Interviewer: An aspartate sits among leucines and valines on the strands of our target, a bacterial PF04002 family protein, placing a charge in an otherwise greasy patch.

The target sequence is: MFMVLYLDNQHRLLESETLFAGSVNHVQVHSREVVKSALRFNAAAVVLAHNHPSGDPEPSQCDRNITGRLKEALELVDVKTLDHLVVGRDGIVSFAERGWL

The starting nanobody is: EVQLVESGGGLVQPGGSLTLSCAASGFTYDFDVMAWYRQAPGKKRELVAGIILGVVLIYMDSVKGRFTISRDNAKNSVYLQMNSLRAEDTAVYYCARRLIGGTADDEGELSWGQGTLVTVSS

Co-folded model of the target and the binder:
Amino acid sequence: MFMVLYLDNQHRLLESETLFAGSVNHVQVHSREVVKSALRFNAAAVVLAHNHPSGDPEPSQCDRNITGRLKEALELVDVKTLDHLVVGRDGIVSFAERGWL
Amino acid sequence: EVQLVESGGGLVQPGGSLTLSCAASGFTYDFDVMAWYRQAPGKKRELVAGIILGVVLIYMDSVKGRFTISRDNAKNSVYLQMNSLRAEDTAVYYCARRLIGGTADDEGELSWGQGTLVTVSS
Repeated sequence: MFMVLYLDNQHRLLESETLFAGSVNHVQVHSREVVKSALRFNAAAVVLAHNHPSGDPEPSQCDRNITGRLKEALELVDVKTLDHLVVGRDGIVSFAERGWL
Repeated sequence: EVQLVESGGGLVQPGGSLTLSCAASGFTYDFDVMAWYRQAPGKKRELVAGIILGVVLIYMDSVKGRFTISRDNAKNSVYLQMNSLRAEDTAVYYCARRLIGGTADDEGELSWGQGTLVTVSS
């Protein structure tokens, strides 16, 4: 499951949206659709979140690539990506803590 | 320093209910993710439920419909209501917390409690 949390200027949740779910290893994320949702919800910022069904909390290169693409697209419309959280079997990893954002 | 203290564990019969509590000590932080994990004897620790920003809920499939996570920011506490308990739910339950958007040097670290034991046995 991969989701986007849309936040206002005070970091309060406006809406959440699931981009893909289940065990399908399909990572095609259309940044256009995320940008459309961010503008429709009047978001100022987002937090990305997903879980690893296998339990390994370490983010994949695919996770990093998706995050980079979304961050770049959202920056063009003045929407900040605050963090990306990976909820794993035995831990929670933060991209912000890793310095990847 | 944030400290997490779990309580509410105990012995219960199958089909019974328990409520676990996790009290955080220190400053109130509402821009975080909190979660319950459990570890049964001889098994790996596993996620049970999570709550992001106090409102977005995540559950493992085996507990959906039986367990409910909730957060009370005024009491700086998170709860796990466990209903319809099964022998397979026997484990030490741990509360975990992470700030969102924090740095590695400071407030971004994942915090864990010491755990509370739940035993489901007839």

Numbering runs sequentially along each chain, with no antibody scheme. How do the two meet?

Designer: All structures and binding effects here are computed, with no binder made or measured. CDR1 and CDR2 cover hydrophobic target residues such as L5, L7 and L13. CDR3 reaches that aspartate, D83, and the target's helical E97, while the framework meets the loop around target R89. Each mutant is compared with the parent, meaning the best design so far.

Interviewer: What does V55R do in CDR2?

Designer: It is expected to hurt. Binder V55 rests against target L13, and with arginine there the complex has no reliable predicted arrangement. A long, charged side chain is probably a poor partner for that leucine, so valine stays.

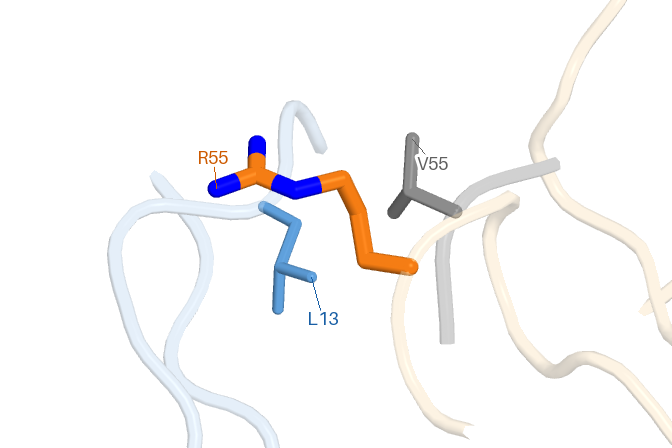
V55R beside target L13, with the old side chain gray, the new one orange and target residues blue. Throughout, dashed lines are the polar contacts of just the one model drawn; only those that persist from model to model count as bonds in the text.

Interviewer: And I52R, in the same loop?

Designer: That comes out far behind in the prediction. The parent's I52 touches target L5, while the mutant cannot be placed with confidence. My inference is that arginine brings a charge onto a hydrophobic strand surface, where shedding its water is costly.

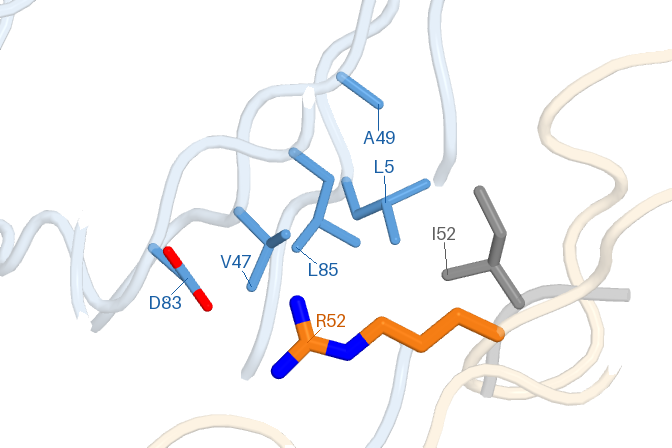
I52R with target L5, V47, A49, D83 and L85.

Interviewer: What about F31L in CDR1?

Designer: Predicted binding is greatly improved, and this mutant becomes the parent. Phenylalanine contacts target L7, H11 and L82, whereas leucine keeps only H11. Elsewhere, binder K44 gains a salt bridge to target D90, and binder I52 and M60 meet target L85 and R89, respectively, although binder Y37 and R98 lose some packing. The smaller side chain may let the whole nanobody settle more favorably.

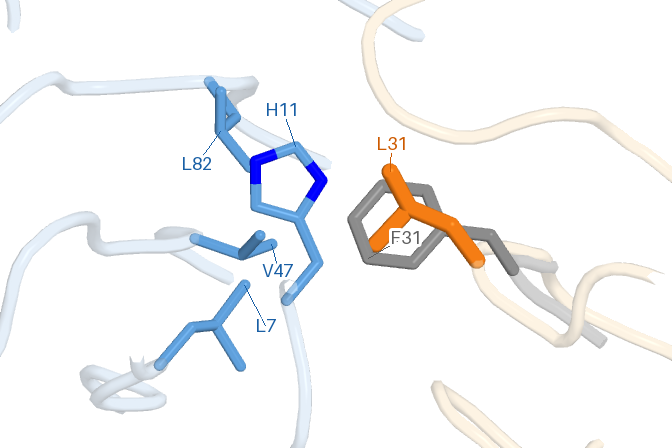
F31L with target L7, H11, V47 and L82.

Interviewer: How does R98D in CDR3 fare?

Designer: It reduces predicted binding. Binder R98 hydrogen-bonds to the backbone of target I92 and forms a salt bridge with target E97. Aspartate gives up both and puts a negative charge near that glutamate, which probably repels it. The bridge from binder K44 to target D90 also disappears.

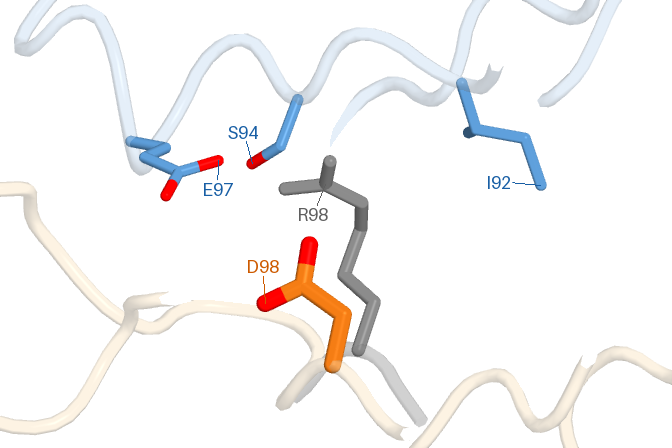
Binder R98D with target I92, S94 and E97.

Interviewer: Further along CDR3, what happens with G108Y?

Designer: Predicted binding is essentially unchanged. Neither glycine nor tyrosine makes lasting contact with the target, so the added ring seems to have nothing to engage. The parent keeps glycine.

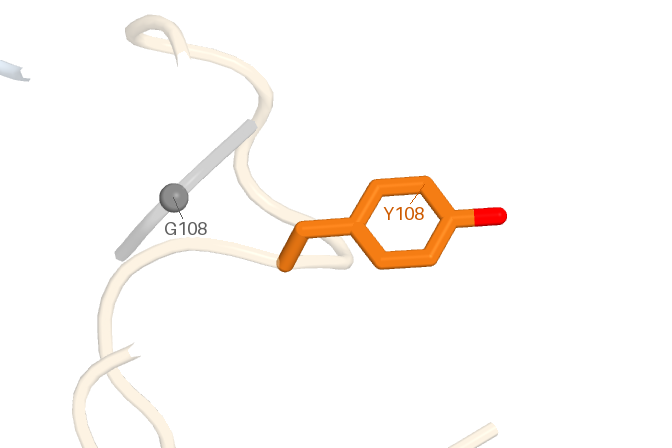
G108Y, with no target residue near enough to draw.

Interviewer: Back in CDR2, what about I52V?

Designer: It is expected to hurt badly. In this parent, I52 lies against target L85, and valine leaves the binding arrangement uncertain. Since both a larger charged residue and a slightly smaller hydrophobic one fall far behind, the position appears to need a close nonpolar fit.

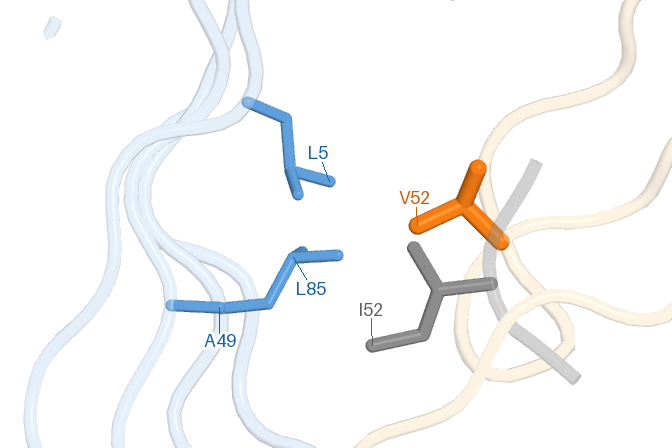
I52V with target L5, A49 and L85.

Interviewer: And I58F, also in CDR2?

Designer: It comes out ahead in the prediction and joins F31L in the parent. Both side chains sit against target V87, but the broad aromatic ring may cover that valine better. The gain comes even though binder Y37 loses its packing against target G91 and binder K44 loses its bridge to target D90.

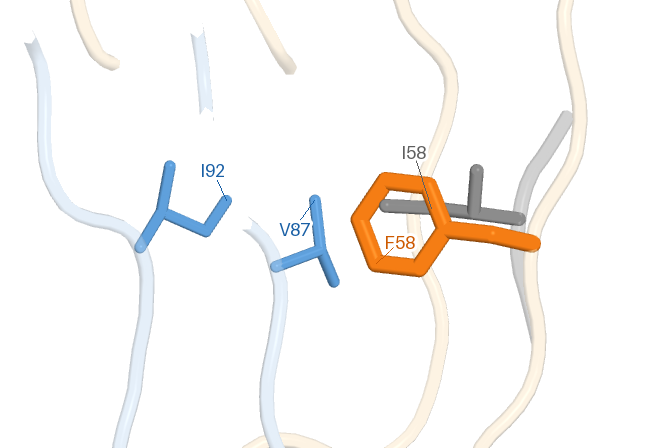
I58F with target V87 and I92.

Interviewer: What does F58L do at that same position?

Designer: Predicted binding is sharply reduced, so phenylalanine stays. Leucine still touches target V87, while target R89 trades its packing with binder M60 for a salt bridge with binder E46. Isoleucine, leucine and phenylalanine all reach the same valine, which suggests that shape matters beyond simply making a hydrophobic contact.

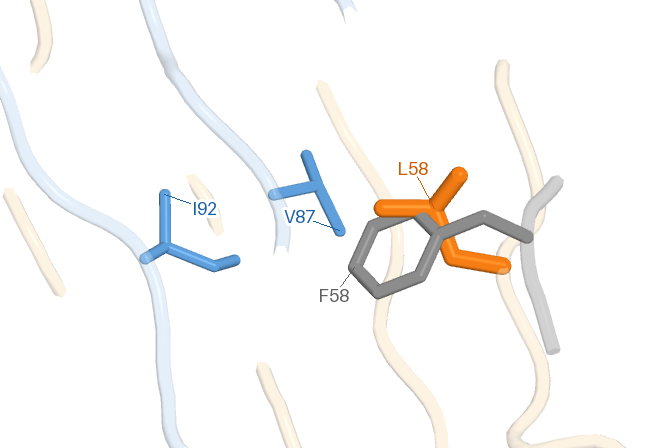
F58L with target V87 and I92.

Interviewer: How about A104Y in CDR3?

Designer: It comes out about level in the prediction and is not kept. Alanine only grazes target A96 and E97, whereas tyrosine lies against target E97 and G99. CDR2 contacts shift too: binder I52 gains target L5, binder V55 swaps target L13 for M3 and S16, and binder V56 leaves target M3 and L5. These gains and losses may cancel.

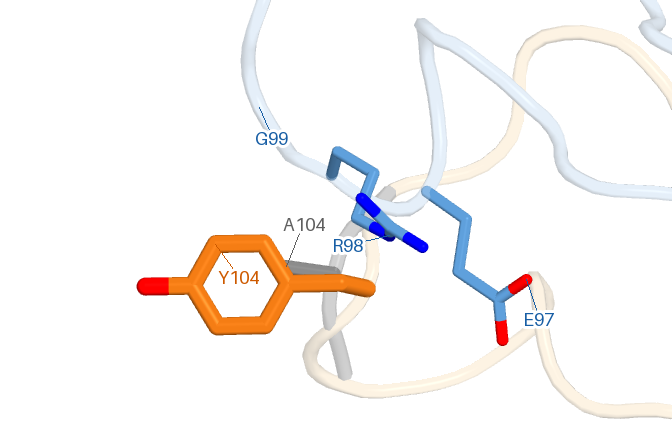
A104Y with the target's E97, R98 and G99.

Interviewer: And A104S?

Designer: No real change in binding is expected. Serine replaces alanine's glancing touch with closer packing on target E97 and hydrogen bonds to its backbone. Those bonds may merely replace ones to water. Alanine remains, at a position that appears tolerant.

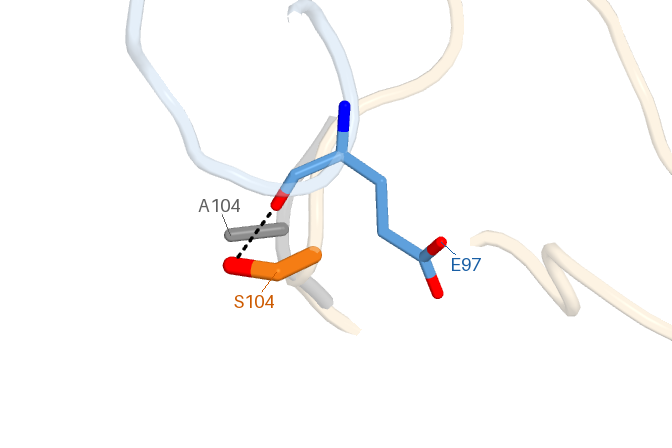
A104S beside target E97.

Interviewer: What happens with I100M in CDR3?

Designer: The prediction puts it far behind. Binder I100 nestles against target V47, D83 and L85, and the methionine mutant has no dependable pose. Methionine is also hydrophobic, but it is unbranched and more flexible, so this patch probably favors isoleucine's compact shape.

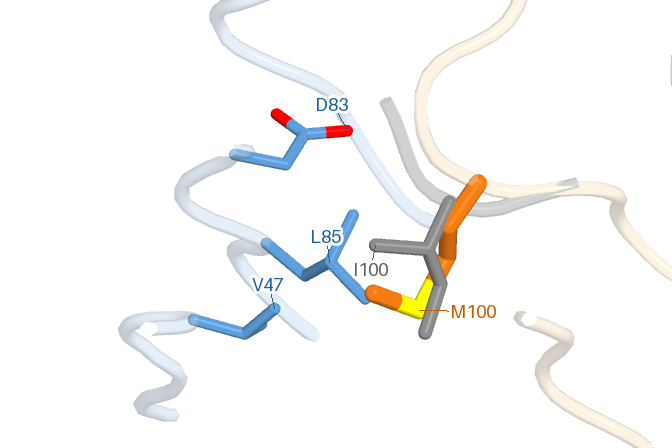
I100M with target V47, D83 and L85.

Interviewer: Next door, what does G101A do?

Designer: It is expected to hurt a great deal. The backbone hydrogen bond to target D83 survives and alanine adds contact with target L82, while binder M60 loses target R89. Those contacts hardly explain so large a drop. Perhaps the loop needs a backbone shape or close approach that glycine allows.

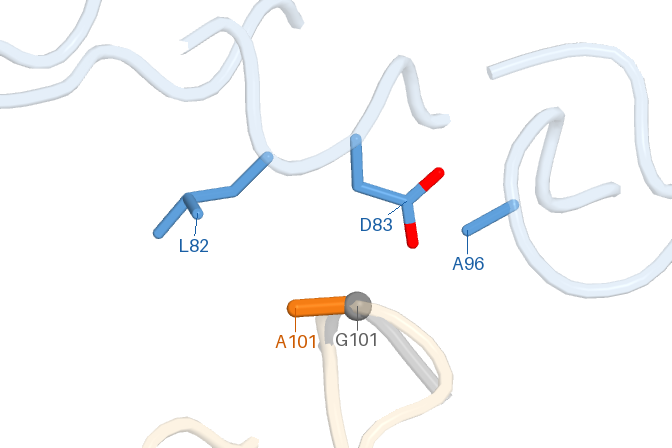
G101A with target L82, D83 and A96.

Interviewer: What about Y29L in CDR1?

Designer: Predicted binding stays about the same. Tyrosine just brushes target H11, and leucine has no consistent partner. Binder R98 picks up packing against target I92 without an evident benefit, so the parent retains Y29.

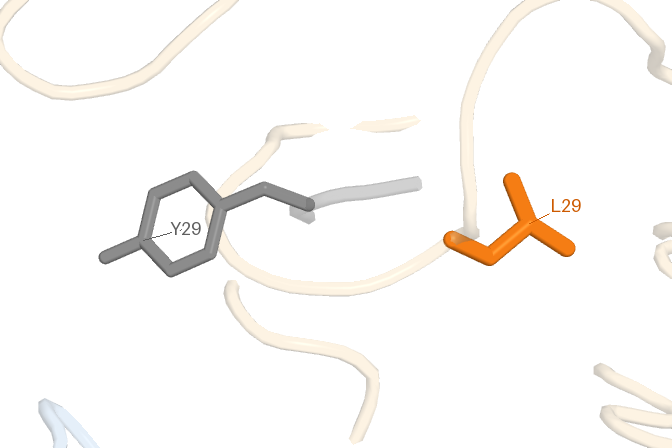
Y29L, with the old binder laid onto the new pose and no target residue near enough to draw.

Interviewer: And V33Y in that loop?

Designer: It comes out behind in the prediction. Valine lightly touches target L85 and I92, while tyrosine presses on I92. Binder L47 loses its own contact with that isoleucine, binder I52 shifts from target L85 to L5, and binder L53 from target L5 to L13. Although binder L31 gains target L7, the bulky ring seems to push its neighbors into a poorer fit.

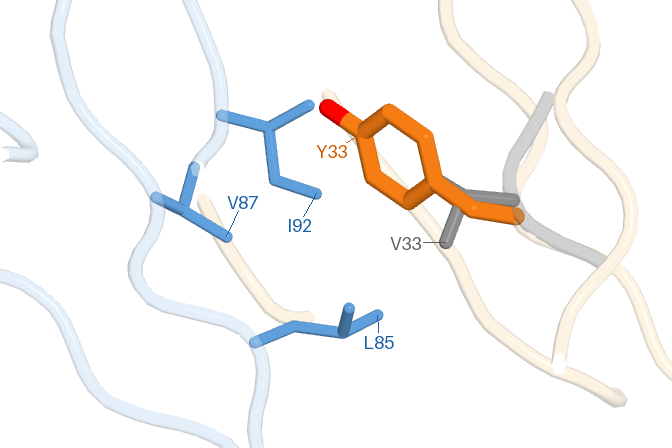
V33Y with target L85, V87 and I92.

Interviewer: How does G102N in CDR3 fare?

Designer: It is expected neither to help nor to hurt, and glycine stays. Both residues make a backbone-to-backbone hydrogen bond with target E97. That bond needs no particular side chain, and there appears to be room for asparagine.

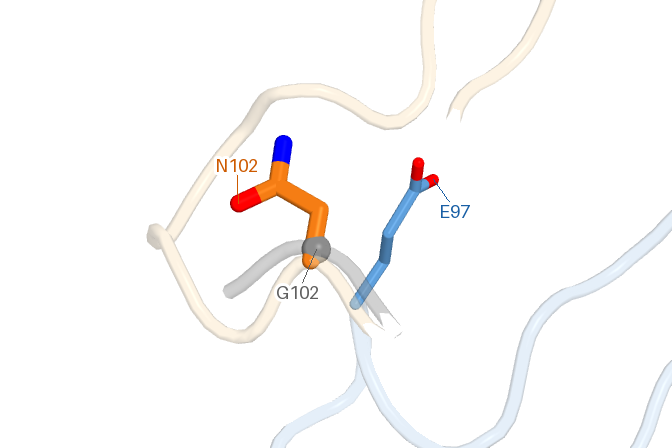
G102N beside target E97.

Interviewer: What does E109Y do in CDR3?

Designer: It improves predicted binding and is carried forward. Binder E109 holds a negative charge close to target E97, whereas tyrosine hydrogen-bonds to that glutamate and lies against it. Relief of repulsion and the new contacts may both contribute, despite binder I52 losing its contact with target L85.

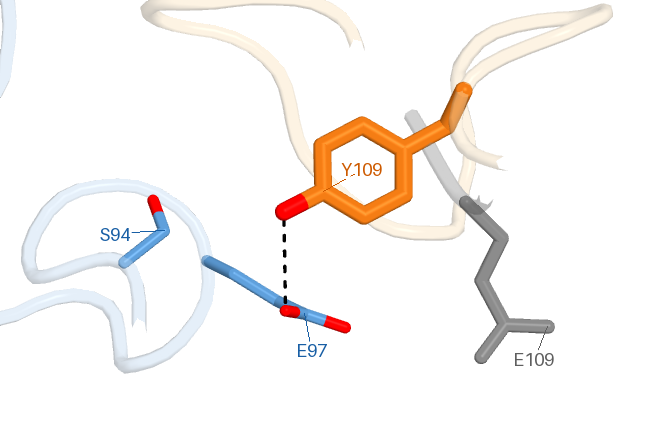
E109Y with target S94 and E97.

Interviewer: Which design ranks highest overall?

Designer: F31L+I58F+E109Y, which comes out far ahead of the start in the prediction and has a confidently modelled interface.

Its sequence is: EVQLVESGGGLVQPGGSLTLSCAASGFTYDLDVMAWYRQAPGKKRELVAGIILGVVLFYMDSVKGRFTISRDNAKNSVYLQMNSLRAEDTAVYYCARRLIGGTADDEGYLSWGQGTLVTVSS

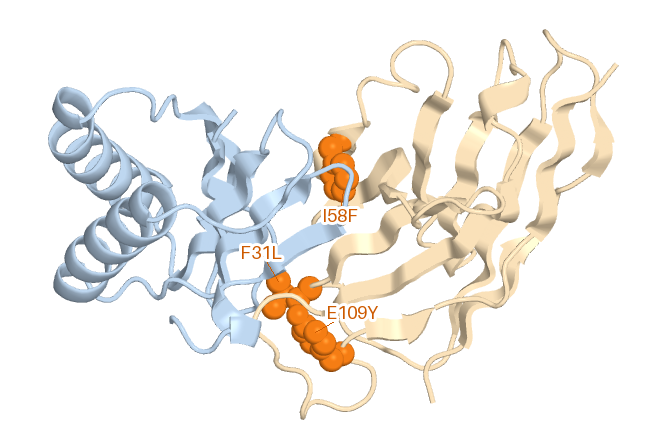
The whole final complex, target pale blue and binder pale orange, with the side chains of F31L+I58F+E109Y as orange spheres.

Interviewer: So what does this target want from a binder?

Designer: The predictions favor closely fitted hydrophobic side chains over the strands: binder I100 against target V47, D83 and L85, and aromatic F58 against target V87. They prefer leucine to phenylalanine at binder position 31, beside target H11, and valine at 33 and 55. Isoleucine is favored at 52, though it has no steady contact in the final model. The framework also takes part, with binder L47 and M60 holding target R89.

The target's acidic residues call for complementary partners. Binder G101 offers its backbone to target D83, while binder R98 and Y109 give target E97 a positive charge and a hydrogen bond.

The predictions argue against acidic side chains near target E97, arginine on the hydrophobic face, and added bulk at binder positions 33 and 101. Even conservative swaps at binder positions 52, 58 and 100 are expected to cost heavily, whereas the mutations at 29, 102, 104 and 108 make little predicted difference.